Scientist: The starting design is a 70-residue minibinder against a DUF721 domain-containing protein from Streptomyces.

Target: MGGVMGRWPQIVGDDLANHCVPLRYDEDPAARVLTVSCDSTAWATQLRLLAPQLVARLNADLGQGTVRMIKVVGPGARSAGSGRCGRPAARGPATPTAEALLSPGR

Starting binder: SDDDDDDDEERRLIRANARSMYRLYLDLKDLGLIPPSSVPKIERAYERARKTMAGVKEFARVINAAVAAA

Computed backbone of the complex, before any changes:
């Protein structure tokens, strides 16, 4: 897996990449689910609209059958677990799958 | 060219999403995944997608239908 994470901004564009980050990519052949977290409900709704295009685009780049579906999770992933004071803010990237991060572009 | 006085997050959201969708659409078209007969409708929908959230939703619908039909 060459790294969905490494190409994320190039695929979705800088604006979306700044507001939506991949949390996890489950490579299990039965799953093949890319989970993406967005920093607001508005961005999550937009990414869900993009999801079919994005699946097709990722598979064209990575090989057919690589991504089966995209799961979009809204802001804070259900809770403000970061514990920051004031208004909840977008968190930094969640831990992606080990394969995507542990395989930097050689 | 500059849009420094724009504090409307909704406008930024609309523009960013429209650009991302159009970018993905162009890639899919180049890969042969968009029926040529759908292109004019998609291009018209993009013009509205740049301006309103309703346009963004329609743009997404039109592209998604084209991809499914390919």
């Amino acid at each position: 897996m060459g790294g969905v994470m490494g190409r994320w901004p190039q695929i979705v564009g800088d604006d979306l990449a700044n507001h939506c980050v991949p949390l996890r990519y489950d490579e299990d052949p039965a799953a093949r689910v890319l989970t993406v977290s967005c920093d607001s409900t508005a961005w999550a709704t937009q990414l869900r609209l993009l999801a079919p295009q994005l699946v097709a685009r990722l598979n064209a780049d990575l090989g057919q059958g690589t991504v089966r579906m995209i799961k979009v999770v809204g802001p804070g992933a259900r809770s403000a677990g970061s514990g920051r004071c004031g208004r909840p803010a977008a968190r930094g990237p969640a831990t992606p799958t080990a394969e995507a991060l542990l395989s930097p572009g050689r | 060219s500059d849009d420094d006085d724009d504090d409307d997050e909704e406008r930024r959201l609309i523009r960013a999403n429209a650009r991302s969708m159009y970018r993905l659409y162009l890639d899919l078209k180049d890969l042969g995944l968009i029926p040529p007969s759908s292109v004019p409708k998609i291009e018209r929908a993009y013009e509205r997608a740049r301006k309103t959230m309703a346009g963004v939703k329609e743009f997404a619908r039109v592209i998604n239908a084209a991809v499914a039909a390919a």

How does it sit?

Colleague: The structures are models, so every effect on binding is a prediction, not a measurement. The binder's first helix runs from the target's Ala42, Trp43 and Gln46 toward its Gln53 and Arg57. Binder Arg19 forms a salt bridge with target Asp15, and binder Asp27 with target Arg57. The third helix lies against the target's Leu49, Pro52 and Gln53.

Scientist: What about mutating the binder's first helix: leucine 13 to tyrosine, asparagine 17 to threonine and serine 20 to leucine?

Colleague: Leu13 rests on the target's Ala42, Trp43 and Gln46, Asn17 on its Gln46, and Ser20 hydrogen-bonds to its Val12 backbone. The variant ranks about the same, so the parent sequence stays. Tyr13 and Thr17 make new hydrogen bonds and Leu20 reaches target Leu50, but Ser20's bond and the Arg19 salt bridge disappear, perhaps cancelling the gains.

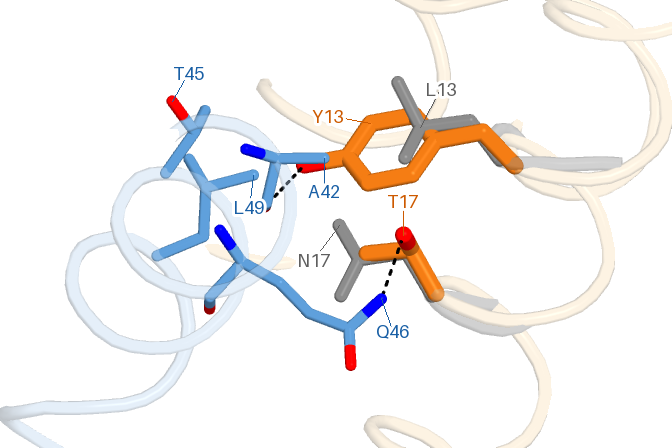
Leucine 13 to tyrosine and asparagine 17 to threonine near target Ala42 and Gln46, with the old binder overlaid on the new pose (old side chains gray, new orange, target blue). Each close-up shows one of several predicted models, with close polar atoms joined by dashes; the discussion ignores those that don't recur across predictions.

Scientist: And leucine 13 to phenylalanine, methionine 21 to lysine and asparagine 64 to glutamine?

Colleague: Besides Leu13's contacts, this involves Met21 on the target's Leu49 and Leu50, and third-helix Asn64, which hydrogen-bonds to that Leu49's backbone. The calculation strongly disfavors it and finds no reliable placement. A charge against leucines may be costly, though any of the mutations could be responsible.

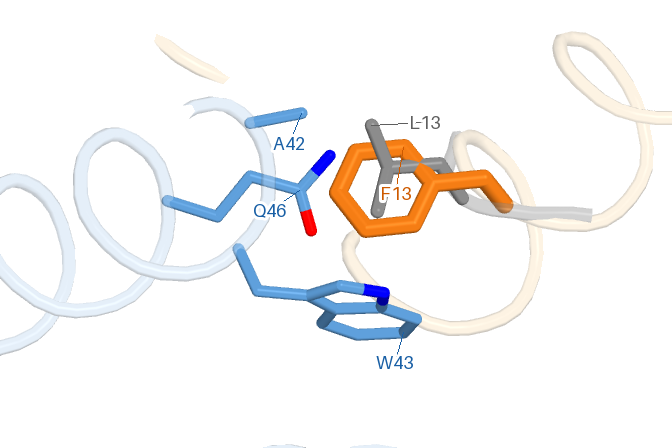
Leucine 13 to phenylalanine, overlaid on the parent's pose near target Ala42, Trp43 and Gln46.

Scientist: Leucine 13 to valine, leucine 28 to tryptophan and alanine 60 to methionine?

Colleague: Leu13 covers the target's Ala42 patch, Leu28 meets its Gln53, Ala56 and Arg57, and the binder's Ala60 touches target Leu49. This ranks far worse, with no dependable pose. Enlarging two interface side chains may keep the helices from settling.

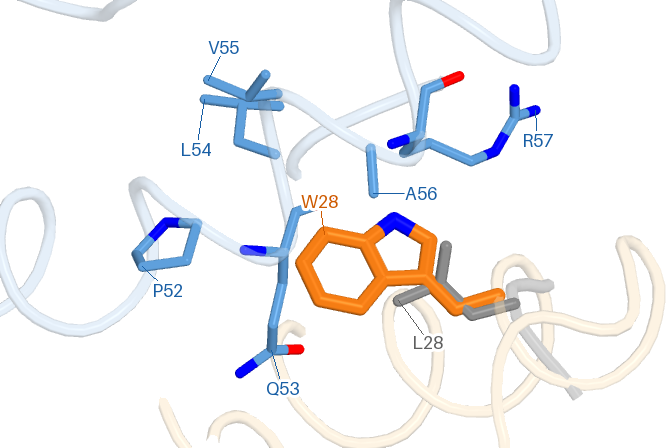
Leucine 28 to tryptophan, overlaid on the parent's pose near target Gln53, Ala56 and Arg57.

Scientist: What happens with asparagine 17 to leucine and isoleucine 63 to valine?

Colleague: Asn17 lies against target Gln46, and third-helix Ile63 against target Gln53. The modelled interaction gets stronger, and this becomes the parent sequence. Leu17 adds contact with target Trp43, whose ring plausibly suits a hydrophobic neighbor. Val63 keeps its partner, and the backbone of binder Ala60 now hydrogen-bonds to target Gln53. Either mutation could account for the gain.

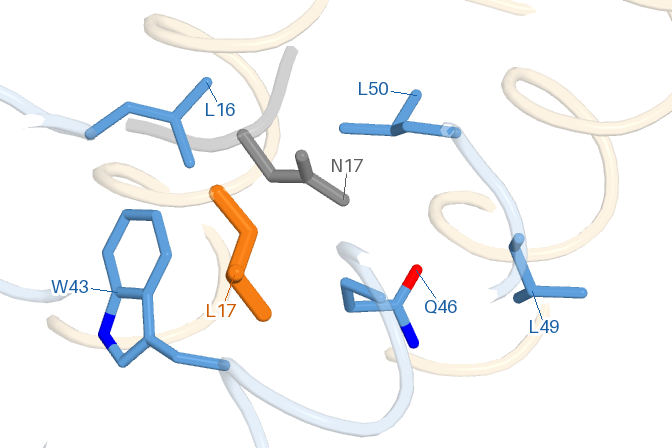
Asparagine 17 to leucine beside target Trp43 and Gln46.

Scientist: Aspartate 27 to arginine, with leucine 33 to glutamate?

Colleague: Asp27 pairs with target Arg57, while Leu33, in a loop, only grazes target Ala56. The variant is heavily disfavored by the calculation, and its position on the target is uncertain. Swapping a salt bridge for like charges is a likely cause, though Glu33 may contribute.

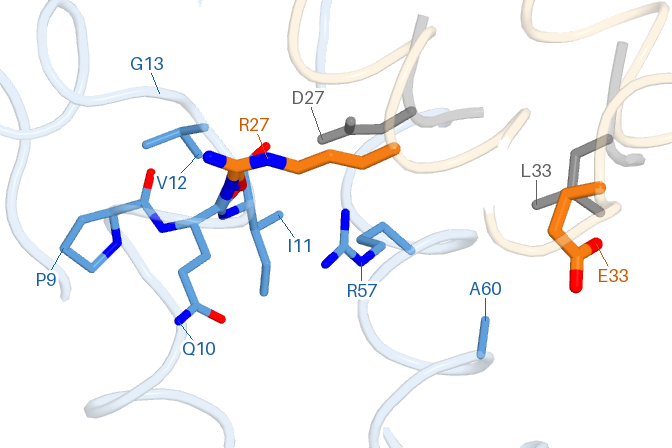
Aspartate 27 to arginine and leucine 33 to glutamate, with target Gln10, Arg57 and Ala60.

Scientist: How about leucine 28 to serine and valine 63 to tyrosine?

Colleague: Both lean on target Gln53, and Leu28 also on target Arg57. The modelled interaction gets much weaker. Ser28 makes no lasting contact, while Tyr63 extends to target Leu50, and binder Ala60 loses its backbone hydrogen bond. Serine probably leaves a gap, and tyrosine may displace the third helix.

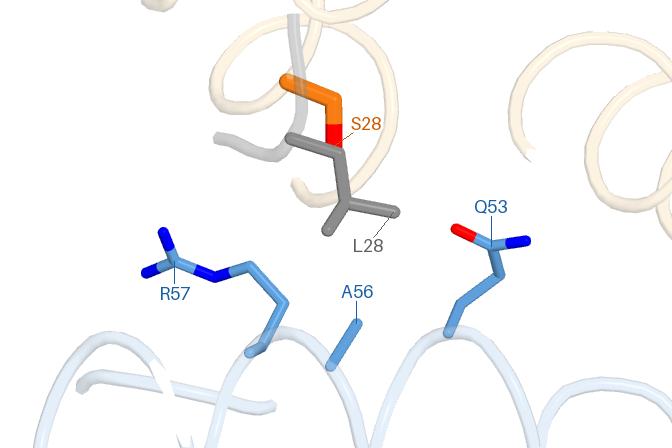
Leucine 28 to serine near target Gln53, Ala56 and Arg57.

Scientist: Leucine 17 to valine and aspartate 27 to glutamate?

Colleague: Leu17 sits on the target's Trp43 and Gln46, and Asp27 pairs with its Arg57. The variant ranks far worse. Yet both replacements keep those partners, salt bridge included, so the contacts don't explain the drop.

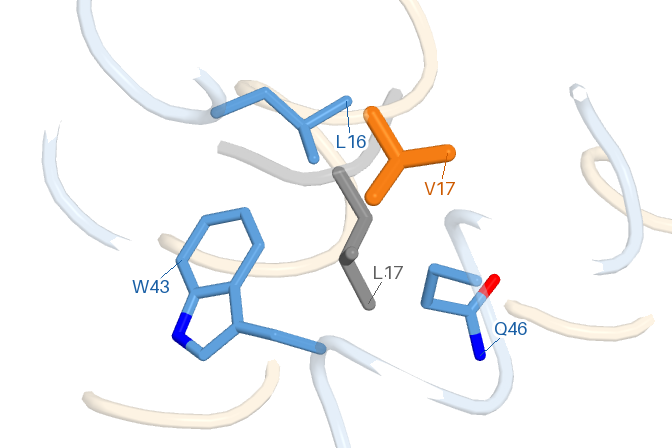
Leucine 17 to valine beside target Trp43 and Gln46.

Scientist: Suppose we take leucine 17 to arginine and methionine 21 to leucine.

Colleague: Leu17 covers the target's Trp43 and Gln46, and Met21 now touches its Leu50. The calculation strongly disfavors the pair and cannot place the binder with confidence. Arginine may be awkward to bury there, or branched Leu21 may fit poorly.

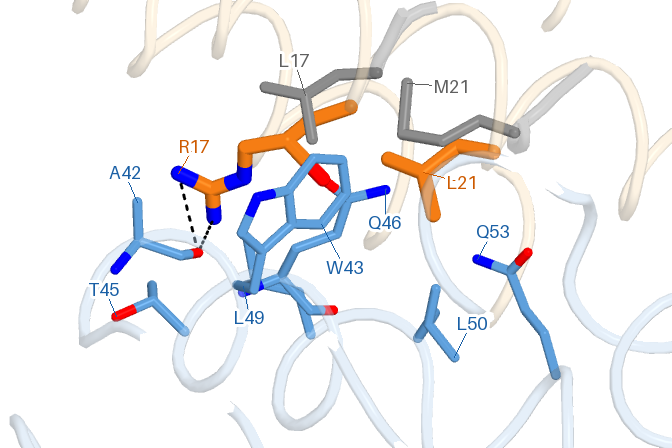
Leucine 17 to arginine and methionine 21 to leucine, with target Trp43, Gln46 and Leu50.

Scientist: Aspartate 27 to glutamate, valine 63 to leucine and valine 67 to isoleucine?

Colleague: Asp27 holds target Arg57, Val63 contacts target Gln53, and third-helix Val67 just brushes the target's Gln53 and Ala56. The modelled interaction is much weaker. Leu63 and Ile67 both meet target Gln53, but Glu27 loses the salt bridge. Both Glu27 variants fare badly, hinting that length matters as well as charge, though neither isolates it.

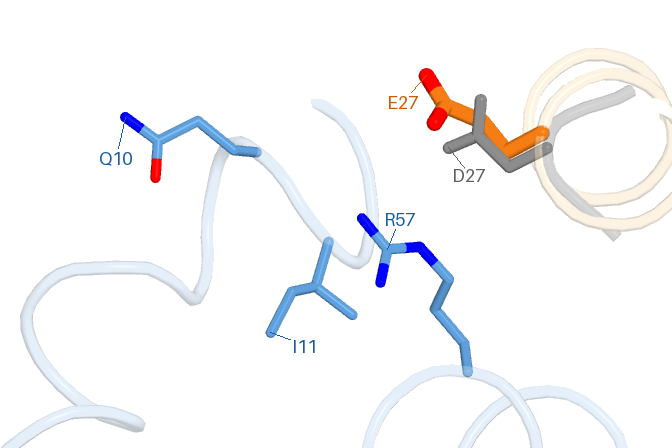
Aspartate 27 to glutamate near target Gln10 and Arg57.

Scientist: What of alanine 16 to serine, lysine 57 to arginine and valine 67 to leucine?

Colleague: Ala16 touches target Trp43, third-helix Lys57 lies on target Leu49, and Val67 hardly reaches the target. This is favored by the calculation, and all three carry forward. Ser16 and binder Arg57 keep the same partners, while Leu67 settles against target Gln53. That extra reach may help, but the credit can't be divided.

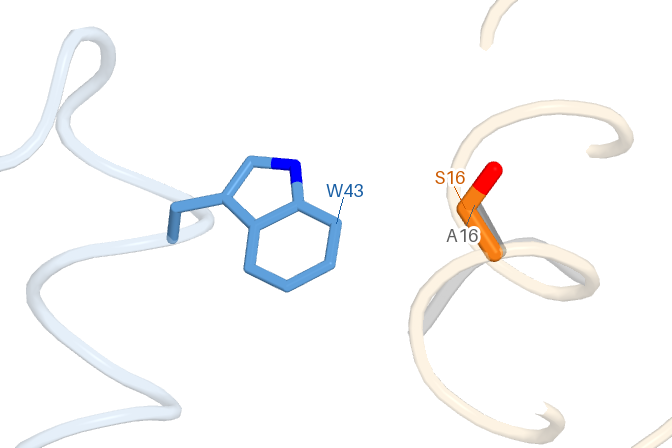
Alanine 16 to serine beside target Trp43.

Scientist: Methionine 21 to glycine and serine 38 to alanine?

Colleague: Met21 rests on target Leu50, and Ser38, in the second helix, has no regular target contact. The variant ranks better and becomes the parent sequence. Gly21 scarcely touches the target, but Ser20 and the Leu17 backbone now hydrogen-bond to target Gln46, and Leu24 reaches target Leu50. Removing bulk may let the first helix seat more snugly. Ala38 remains off the interface, though alanine could steady its helix.

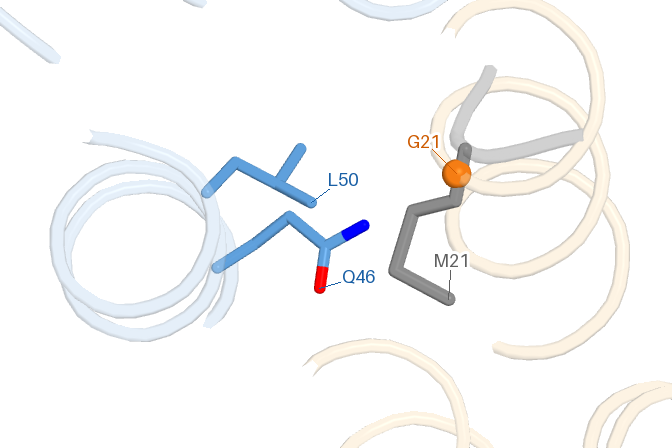
Methionine 21 to glycine near target Gln46 and Leu50.

Scientist: And the binder's arginine 57 to glutamate, with leucine 67 to valine?

Colleague: That arginine lies on target Leu49, and Leu67 now covers the target's Pro52 and Gln53. The modelled interaction gets weaker. Glu57 keeps its partner, but Val67 falls out of contact and Asn64 leaves target Pro52. This fits a need for reach at 67, although the charge reversal could also matter.

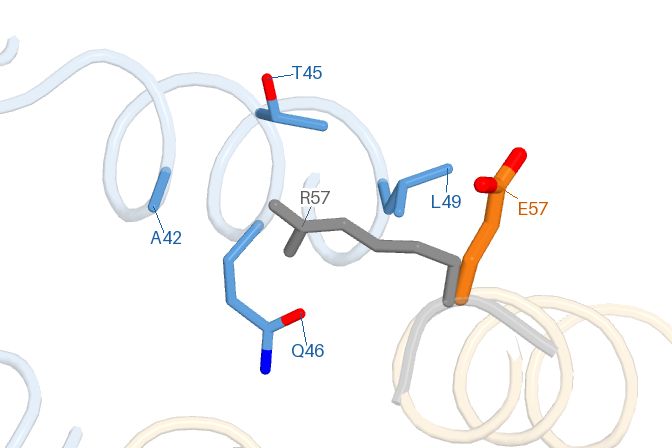
Binder arginine 57 to glutamate near target Thr45 and Leu49.

Scientist: Serine 16 to tyrosine and arginine 57 to isoleucine?

Colleague: These touch the target's Trp43 and Leu49, respectively. The ranking is essentially unchanged, and the parent sequence stays. Both replacements keep those partners, suggesting that 16 tolerates bulk and binder position 57 needn't be positive.

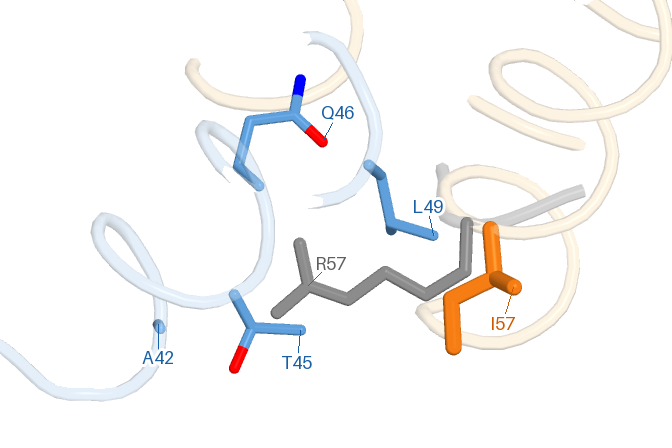
Binder arginine 57 to isoleucine near target Thr45 and Leu49.

Scientist: Leucine 28 to histidine and valine 63 to leucine?

Colleague: Leu28 meets the target's Gln53 and Arg57, and Val63 shares that Gln53. The calculation disfavors this by a wide margin. His28 and the Leu63 backbone gain hydrogen bonds to target Gln53, but binder Ala60 loses its own, and Leu31 leaves the target's Ala60. The new bonds may not repay the disturbed fit.

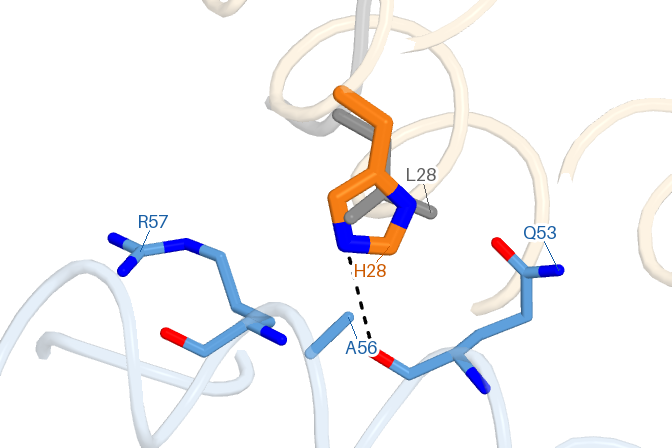
Leucine 28 to histidine beside target Gln53, Ala56 and Arg57.

Scientist: What about leucine 31 to tyrosine, arginine 57 to methionine and valine 63 to tyrosine?

Colleague: In order, they touch the target's Ala60, Leu49 and Gln53. This ranks far worse. Tyr31 keeps its partner, Met57 shifts to target Thr45, and Tyr63 extends to target Leu50. Binder Ala60 again loses its backbone hydrogen bond, as in the earlier Tyr63 variant, which suggests crowding.

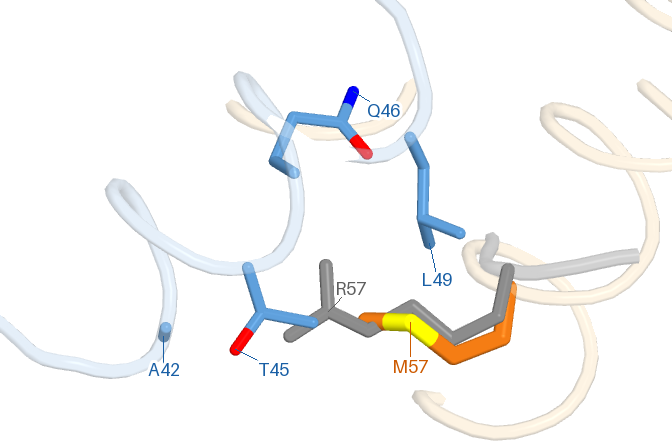
Binder arginine 57 to methionine near target Thr45 and Leu49.

Scientist: Leucine 17 to phenylalanine and alanine 60 to leucine?

Colleague: Leu17 lies on the target's Trp43 and Gln46, while binder Ala60 touches target Leu49 and hydrogen-bonds to target Gln53. The modelled interaction weakens sharply. Phe17 adds target Ala42 and Leu60 adds target Leu50, but the bond to target Gln53 goes, and Leu13, Arg19 and Ser20 lose packing. The larger side chains may push their neighbors away.

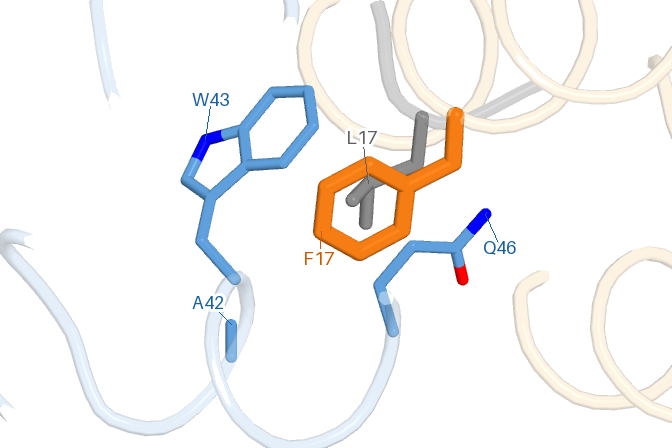
Leucine 17 to phenylalanine beside target Ala42, Trp43 and Gln46.

Scientist: Leucine 17 to valine, this time with leucine 24 to phenylalanine?

Colleague: Leu17 is on the target's Trp43 and Gln46, and Leu24, midway along the interface, nestles among its Leu50, Gln53, Leu54 and Arg57. The pair is strongly disfavored by the calculation. Phe24 adds target Val12, but both Ser20 and the backbone at 17 lose their hydrogen bonds to target Gln46. Either mutation might unseat the first helix.

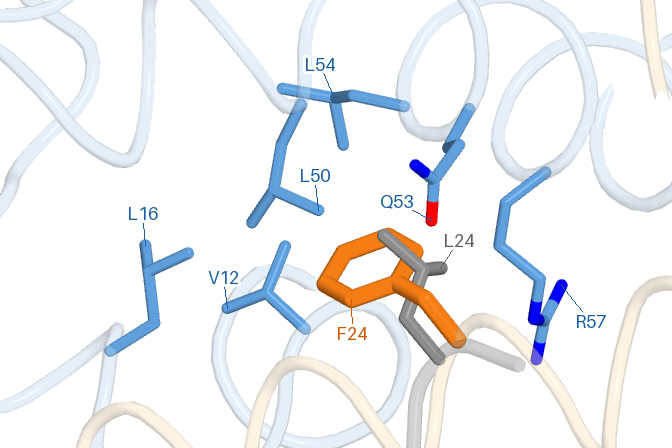
Leucine 24 to phenylalanine among target Val12, Leu50, Gln53, Leu54 and Arg57.

Scientist: Leucine 17 to lysine and arginine 23 to leucine?

Colleague: Alongside Leu17's hold on the target's Trp43 and Gln46, first-helix Arg23 hydrogen-bonds to the target's Gln10 backbone and touches its Gly13. The variant ranks much worse. Lys17 keeps its partners and bonds to the target's Ala42 backbone, but Leu23 loses touch with the target. Losing that polar anchor, or partly burying lysine, could explain it.

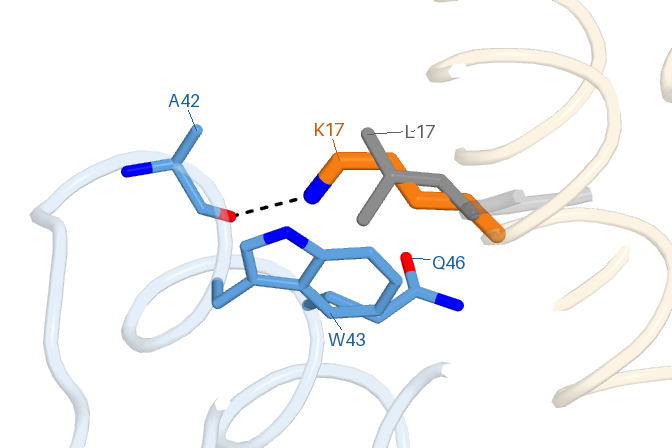
Leucine 17 to lysine beside target Ala42, Trp43 and Gln46.

Scientist: And leucine 13 to isoleucine with valine 63 to arginine?

Colleague: Leu13 covers the target's Ala42 and Trp43, and Val63 meets its Gln53. The modelled interaction gets far weaker. Arg63 hydrogen-bonds to target Gln53, but Ile13 only skims target Ala42, and Leu17 and Ser20 lose their bonds to target Gln46. Isoleucine's shape or arginine's bulk may shift the binder.

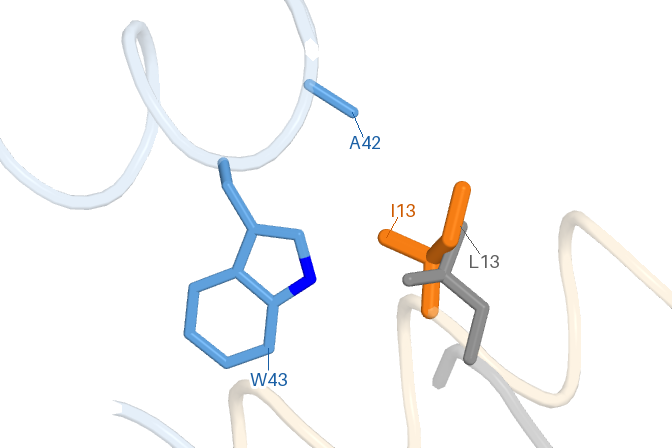
Leucine 13 to isoleucine near target Ala42 and Trp43.

Scientist: Which design comes out best overall?

Colleague: The one carrying Ser16, Leu17, Gly21, Ala38, Arg57, Val63 and Leu67. It ranks far better than the start, with a confidently predicted interface.

Final binder: SDDDDDDDEERRLIRSLARSGYRLYLDLKDLGLIPPSAVPKIERAYERARKTMAGVREFARVVNAALAAA

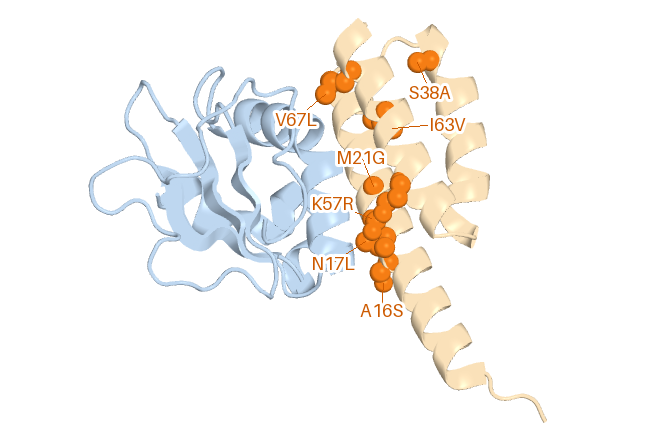
The final complex, with the target pale blue, the binder pale orange and side chains that differ from the start as orange spheres.

Scientist: So what does this target want from a binder?

Colleague: The predictions favor a row of leucines on the first helix: 13 and 17 around target Trp43, 24 and 28 around target Gln53 and Arg57, and 31 on target Ala60. They favor polar anchors alongside, with Arg19 to target Asp15, Ser20 to target Gln46, Arg23 to the target's Gln10 backbone and Asp27 to target Arg57.

Small residues at binder positions 21, 60 and 63 seem to let the helices sit close, while Asn64 bonds to the target's Leu49 backbone and Leu67 reaches its Pro52 and Gln53. Binder positions 16 and 57 look more forgiving.

The predictions weigh against bulk at 24, 60 and 63, replacing Leu28 or Asp27, and positive charge at 17 or 21. Because the mutations come in groups, each preference is an inference, but added contacts repeatedly fail to help when existing ones are lost.